A binder for this site on a bacterial PadR family transcriptional regulator had to cover aliphatic side chains and a tryptophan while accommodating the lysines, arginines and glutamate around them. Burying nonpolar surface is generally favorable, but a charged group that loses its water needs a polar partner in return. All structures and outcomes here were computed, and none was tested experimentally.

Target sequence: MATIDLIVLGMLKRESLSAYDIQKLVEYRNISKWVKISTPSIYKKVIQLEEKGLITSRTEKDRKMPEKAVYTLTDEGKEEFEKL

Starting minibinder, 94 residues: SSKALKKIIKDARKNMLKEFKKKAKEAAKKNGSKSKYKKNGLSESDKQEVFSKALEDTMKKAKKLKISDVDEIFDLMDENFSAVEDEMKKLLSQ

Predicted structure:
Amino acid sequence: MATIDLIVLGMLKRESLSAYDIQKLVEYRNISKWVKISTPSIYKKVIQLEEKGLITSRTEKDRKMPEKAVYTLTDEGKEEFEKL
Amino acid sequence: SSKALKKIIKDARKNMLKEFKKKAKEAAKKNGSKSKYKKNGLSESDKQEVFSKALEDTMKKAKKLKISDVDEIFDLMDENFSAVEDEMKKLLSQ
């Protein structure tokens, strides 16, 4: 579904985000009013986009918090966003 | 420009209302209703289908105009989402 790709890539075009950050933005913006989107589907989408090389991850380590992957849009991801 | 984006969103609002009316008319016809529209003829799935298509089309059109700030797009869609829901409720209540 191109709509979820557009949303996730568009958010990552603004700033690097974890999957949790994306989930919280989806909740904050109340995006479920417009599209059928769930927490599992966000995590699945992020994995798929990384497998395609459209986003890349860096693990942030914080002694007070669990490790998390922070995603950044690649040049290929920027191209895909504009093409969609 | 902001003006071009506002027009895209206004057109999306009109298209959403057209699609809702079409779906409601079809549901009323199938049920033999004398009302122009069936009051409870639209499921949440039908509503999301119309909204999702409108959002997708809006984002694609905005990108072609080099407007890619998703926060601006969502702010304007939020305004039109409420308006469409209000008009749909009016229409379905007769």
């Amino acid at each position: 579904m191109a709509t979820i790709d557009l949303i996730v890539l568009g958010m990552l075009k603004r700033e690097s985000l974890s999957a949790y950050d994306i989930q919280k933005l989806v909740e904050y913006r109340n995006i479920s009013k417009w599209v059928k989107i769930s927490t599992p589907s966000i995590y699945k989408k992020v994995i798929q986009l990384e497998e395609k090389g459209l986003i890349t991850s860096r693990t942030e380590k914080d002694r007070k918090m669990p490790e998390k992957a922070v995603y950044t849009l690649t040049d290929e991801g920027k191209e895909e966003f504009e093409k969609l | 420009s902001s003006k071009a984006l506002k027009k895209i969103i206004k057109d999306a609002r009109k298209n959403m209302l057209k699609e809702f009316k079409k779906k409601a008319k079809e549901a009323a016809k199938k049920n033999g209703s004398k009302s122009k529209y069936k009051k409870n003829g639209l499921s949440e799935s039908d509503k999301q289908e119309v909204f999702s298509k409108a959002l997708e089309d809006t984002m694609k059109k905005a990108k072609k105009l080099k407007i890619s700030d998703v926060d601006e797009i969502f702010d304007l869609m939020d305004e039109n989402f409420s308006a469409v829901e209000d008009e749909m409720k009016k229409l379905l209540s007769q």

The binder used its second and third helices and the loop between them. Each candidate was made from the incumbent, the best design up to that point, and compared with it.

Phe74Gln, when placed in the starting design, shifted predicted binding very unfavorably. In the binder's third helix, Phe74 had rested against target Ile7, Ile31 and Trp34. The variant could not be placed reliably on the target, so its contacts were unknown, but a polar amide was probably a poor match for that hydrophobic patch.

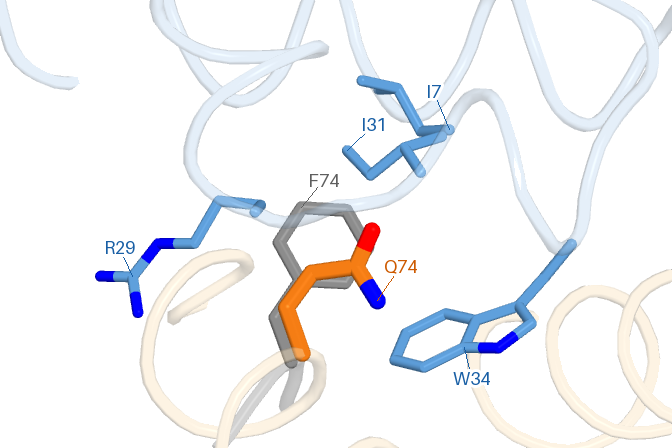
Phe74Gln is shown with the old side chain in gray, the new one in orange, and target Ile7, Arg29, Ile31 and Trp34 in blue. These views use one predicted model apiece and draw its polar contacts as dashes; only those that persist from model to model count as bonds in the text.

The Ser52Gly variant was predicted to engage the target about as strongly as the incumbent did, and was not kept. This second-helix position made a backbone-to-backbone hydrogen bond with target Trp34. Glycine preserved the bond, which suggested that the serine side chain added little.

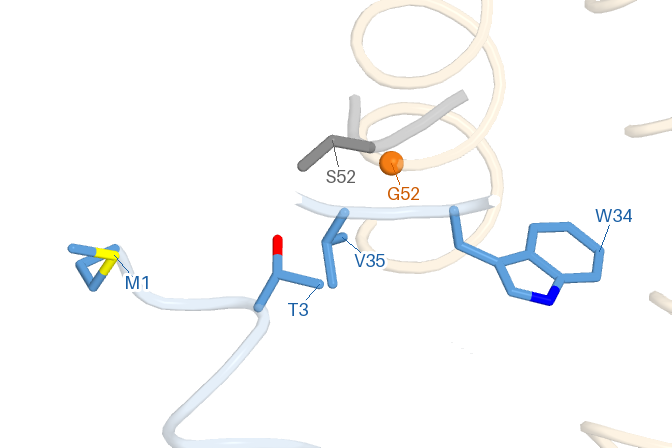
Ser52Gly is shown with target Met1, Thr3, Trp34 and Val35.

The Phe51Ile variant showed reduced binding in the model. Both side chains reached target Trp34 from the second helix, though a branched chain may have fitted the indole less well than a flat ring. Elsewhere, binder Asp78 gained a salt bridge to target Lys33, while hydrogen bonds to target Thr3 and Arg29 disappeared.

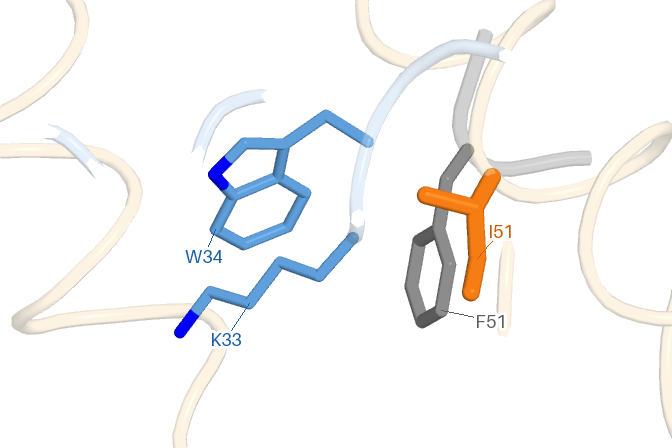
Phe51Ile appears beside target Lys33 and Trp34.

Phe74His, introduced into the incumbent, moved computed binding in an unfavorable direction. Histidine kept the contact with target Ile31 but gave up Ile7 and Trp34. Its smaller, more polar ring apparently covered the patch less well.

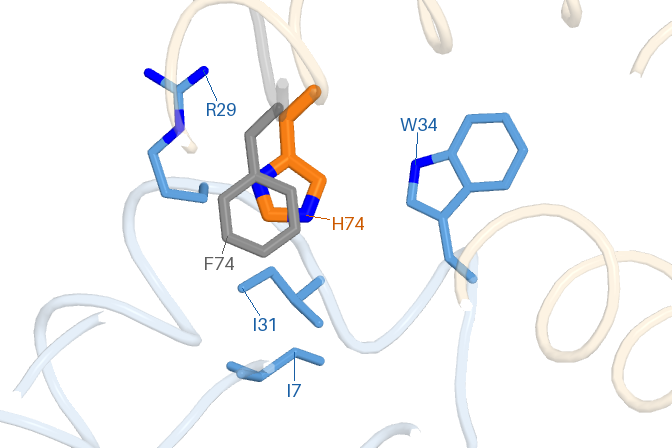
Phe74His is drawn among target Ile7, Arg29, Ile31 and Trp34.

The Phe51Tyr/Lys60Asp variant was predicted to engage the target far less strongly than the incumbent did. In the second helix, Phe51 had touched target Trp34, and Lys60 had lain against target Leu6 and Leu84. No dependable arrangement of the complex emerged. A short carboxylate could have been a poor replacement for lysine's long hydrocarbon stem, but this candidate did not separate the two substitutions.

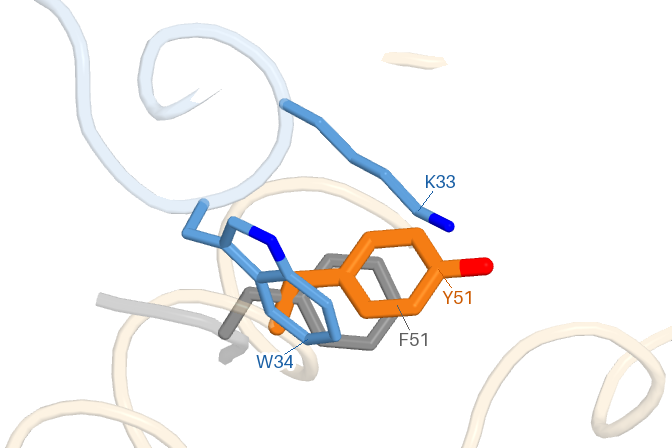
Phe51Tyr is shown next to target Lys33 and Trp34.

The Phe81Met variant showed weaker predicted binding. The binder's Phe81, in the third helix, had contacted target Lys33 and Trp34, whereas methionine reached only Trp34. The backbone hydrogen bond from binder Ser52 to that tryptophan also vanished, and new contacts from binder Gln48 and Phe51 seemingly did not compensate.

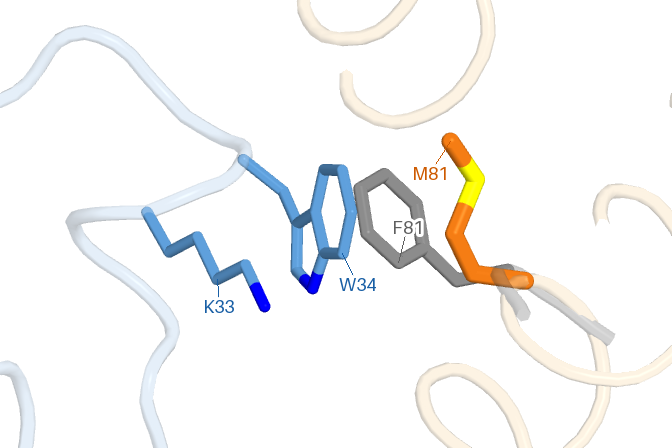
Binder Phe81Met is drawn with target Lys33 and Trp34.

Ser68Glu, placed in the incumbent's loop, shifted predicted binding favorably. Serine had hydrogen-bonded to target Lys13 and touched target Phe81. Glutamate formed a salt bridge with Lys13, although it lost the Phe81 contact and sat near the like charge of target Glu82. Binder Lys66 also paired with Glu82, and hydrogen bonds were both gained and lost elsewhere, so the benefit may have been spread across the interface. This candidate became the incumbent.

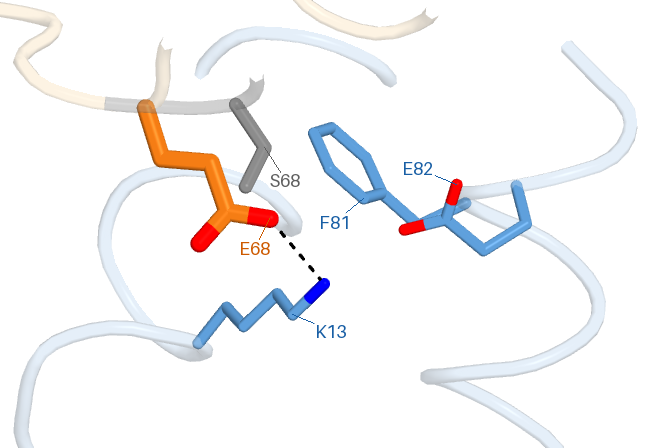
Ser68Glu appears with target Lys13, Phe81 and Glu82.

The Gln48Phe/Glu56Tyr variant engaged the target less strongly in the model than the new incumbent did. From the second helix, Gln48 and Glu56 had hydrogen-bonded to the backbone of target Lys36 and Ala2, respectively. Phe48 lay against target Val35 and Lys36, and Tyr56 against Ala2, Thr3 and Leu6, but neither bond survived. Aromatic packing seemed a poor exchange, though either substitution could have been responsible.

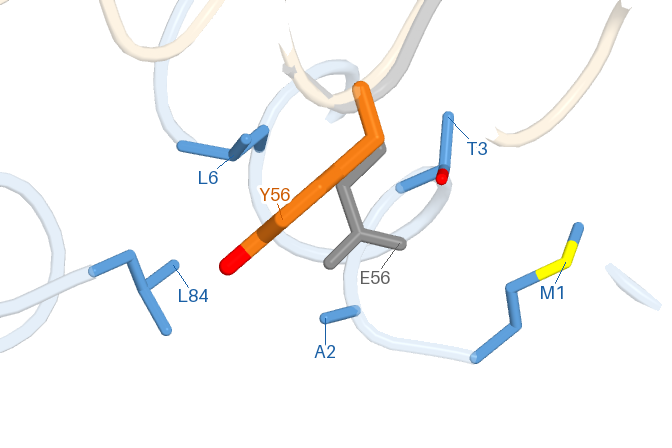
Glu56Tyr is shown with target Met1, Ala2, Thr3, Leu6 and Leu84.

The Phe74Met variant showed improved predicted binding and was carried forward. In the incumbent, Phe74 had contacted target Ile7, Met11, Val26, Arg29 and Ile31. Methionine retained Ile7, Arg29 and Ile31, and binder Glu68 picked up target Phe81. The narrower reach at position 74 did not explain the gain, but a flexible nonpolar chain may have settled into the patch more easily than a rigid ring.

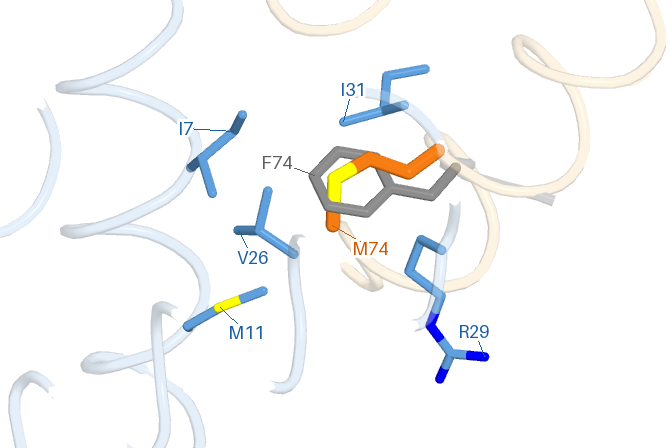
Phe74Met is drawn among target Ile7, Met11, Val26, Arg29 and Ile31.

Met59Leu/Asp75Leu, added to the incumbent, shifted computed binding favorably, and both substitutions were kept. In the second helix, Leu59 held methionine's contact with target Leu6 but not with Ile7. In the third, Leu75 still leaned on target Arg29, without aspartate's salt bridge. Elsewhere, binder Glu56 gained a hydrogen bond to target Thr3, and binder Asp69 and Met74 gained packing against target Arg14 and Val26, respectively, while some contacts with target Ile31 and Val35 lapsed. The helices may have seated better overall, but neither substitution could be credited alone.

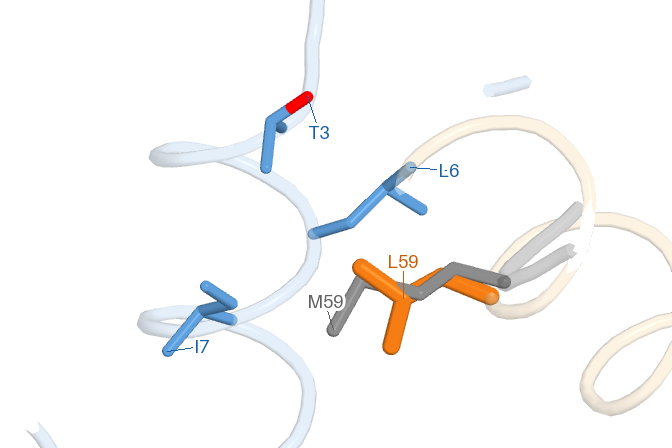
Met59Leu appears beside target Thr3, Leu6 and Ile7.

The Phe51Tyr variant was predicted to engage the target about as strongly as the incumbent did, and was not adopted. Tyrosine met target Trp34 as phenylalanine had, consistent with a preference for an aromatic ring here. That cast suspicion on Lys60Asp in the earlier pair, although the surrounding binder had since changed.

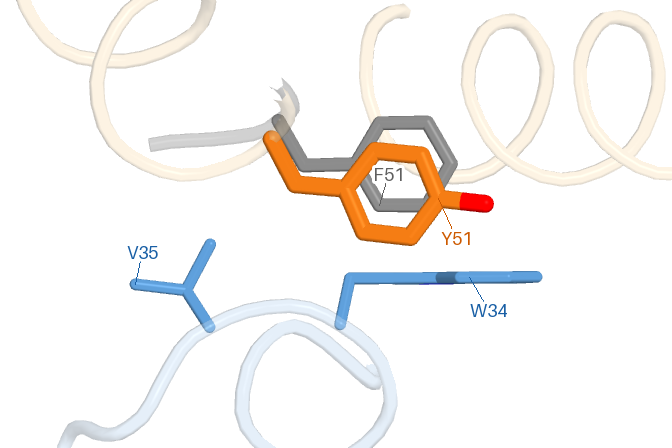
Phe51Tyr is drawn with target Trp34 and Val35.

The Glu68Arg variant showed reduced computed binding. The loop lost its salt bridge to target Lys13 and its contact with target Phe81, and arginine only grazed target Gly10, Lys13 and Arg14. Binder Asp69 also stopped packing against Arg14. The bulky guanidinium group may have been hard to accommodate at this basic edge.

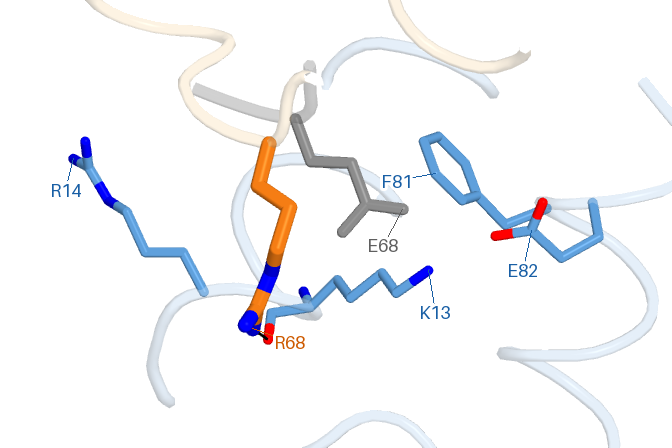
Glu68Arg is shown with target Lys13, Arg14, Phe81 and Glu82.

Met74Lys/Asp78Arg, placed in the incumbent's third helix, shifted predicted binding very unfavorably. Met74 had nestled among target Ile7, Met11, Val26, Arg29 and Ile31, and Asp78 had hydrogen-bonded to target Asn30 and Trp34. The binder now docked differently, with Lys74 against target Leu84 and Arg78 against target Thr3 and Leu6. Charge in the hydrophobic patch, loss of the hydrogen bonds, or both could have displaced it.

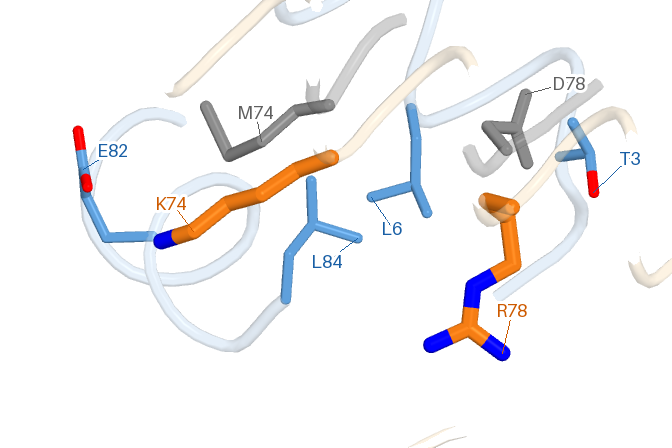
Met74Lys/Asp78Arg is shown with the old binder laid onto the new pose, near target Thr3, Leu6, Glu82 and Leu84.

The Phe81Lys variant of the binder engaged the target far less strongly in the model than the incumbent did. Lysine still touched target Trp34, but binder Val70, Met74 and Asp78 lost interactions with target Met11, Val26 and Asn30, respectively, while other contacts formed with target Trp34 and Ile7. Together with the methionine result, this suggested that the tryptophan was better served by a ring than by a flexible chain, especially a charged one.

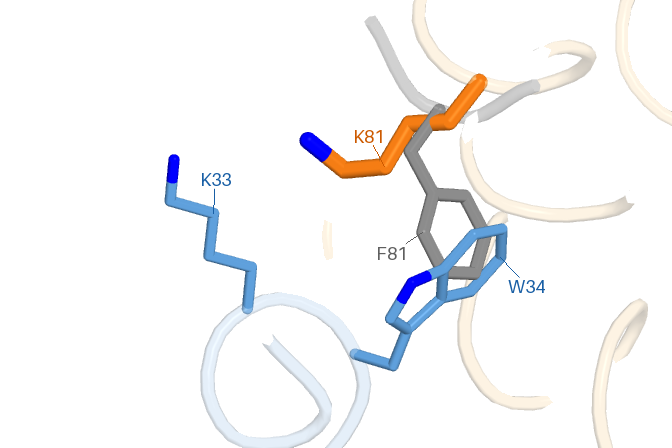
Binder Phe81Lys appears next to target Lys33 and Trp34.

The Asp78Ala variant showed greatly reduced predicted binding. Alanine remained against target Asn30 but could not accept the hydrogen bonds from Asn30 and Trp34. Contacts also changed along the binder's second helix, where Lys63 left target Leu6 and Leu84. The carboxylate therefore appeared to help hold the binder in register.

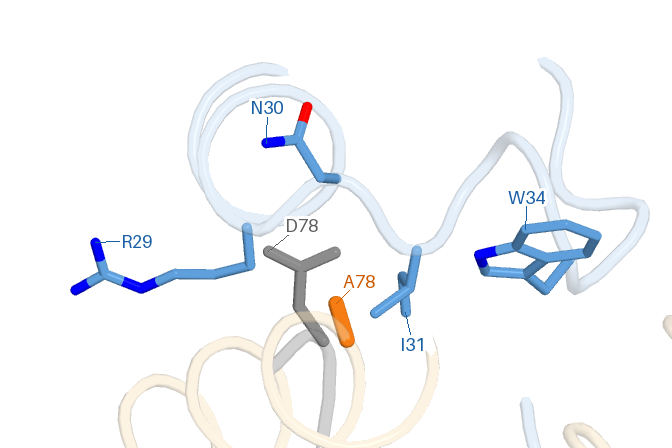
Asp78Ala is drawn among target Arg29, Asn30, Ile31 and Trp34.

Glu68Lys, when placed in the incumbent, left predicted binding about where it was and was not retained. Lysine gave up the contacts with target Lys13 and Phe81 and merely brushed Gly10 and Arg14, so the salt bridge was evidently dispensable. New contacts from binder Leu59 to target Ile7 and binder Phe81 to target Val35 may have compensated, but the loop contacts did not explain why lysine fared better than arginine.

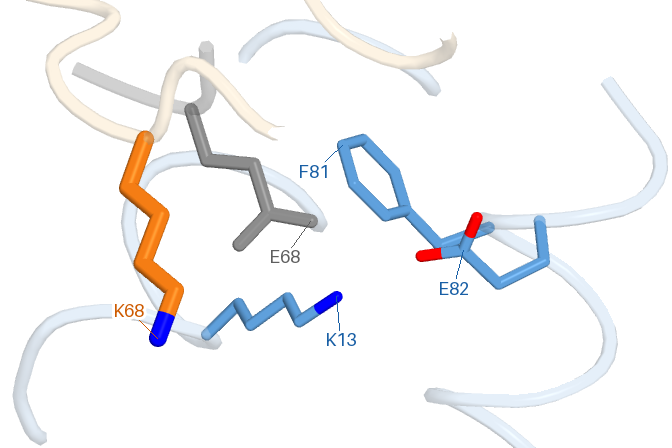
Glu68Lys is shown beside target Lys13, Phe81 and Glu82.

The Ser82Arg variant was predicted to engage the target less strongly than the incumbent did. Serine, in the third helix, had sat against target Trp34, whereas arginine made only glancing contact with target Asn30. Binder Asp78 lost its hydrogen bond to Asn30, and binder Met74 lost target Val26, as though the larger side chain had nudged the helix.

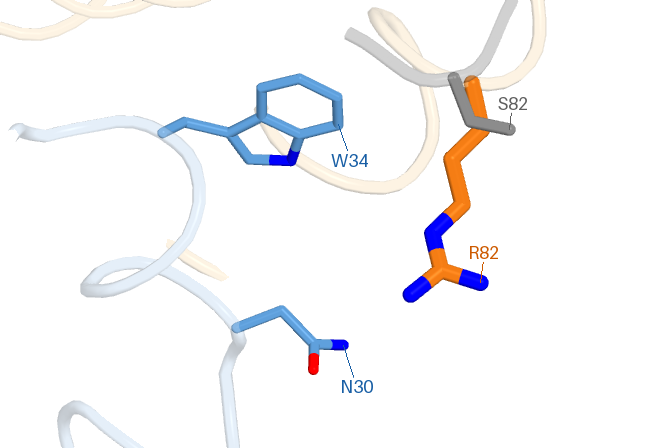
Ser82Arg appears with target Asn30 and Trp34.

The best design overall carried Met59Leu/Ser68Glu/Phe74Met/Asp75Leu. Its predicted binding was far better than that of the starting design, and its interface was modelled with confidence.

Final sequence: SSKALKKIIKDARKNMLKEFKKKAKEAAKKNGSKSKYKKNGLSESDKQEVFSKALEDTLKKAKKLKIEDVDEIMLLMDENFSAVEDEMKKLLSQ

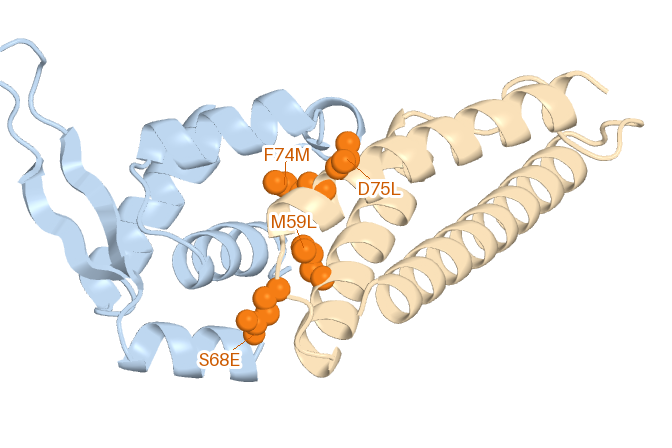
The whole final complex is shown with the target in pale blue, the binder in pale orange, and the side chains that differ from the start as orange spheres.

The predictions favored a binder with a nonpolar center and well-placed hydrogen bonds beside it. Binder position 74 needed a hydrophobic side chain for the patch around target Ile7 and Ile31, with methionine preferred to phenylalanine, and histidine and glutamine disfavored. Target Trp34 was best surrounded by phenylalanine at binder position 81, phenylalanine or tyrosine at 51, a small serine rather than arginine at 82, and aspartate at 78, which bonded to both the tryptophan and target Asn30. Leucines at binder positions 59 and 75 were favored as a pair, against target Leu6 and Arg29.

Toward the edges, the predictions supported keeping binder Gln48 and Glu56 as partners for the target backbone and, less certainly, Lys60 against the target leucines. Glutamate improved on serine at binder position 68, but lysine did about as well as glutamate and arginine did worse, so charge alone was a poor guide there. The changes to avoid were polar or charged side chains in the hydrophobic patch, loss of the aromatic rings at binder positions 51 and 81, and removal of the carboxylate at position 78.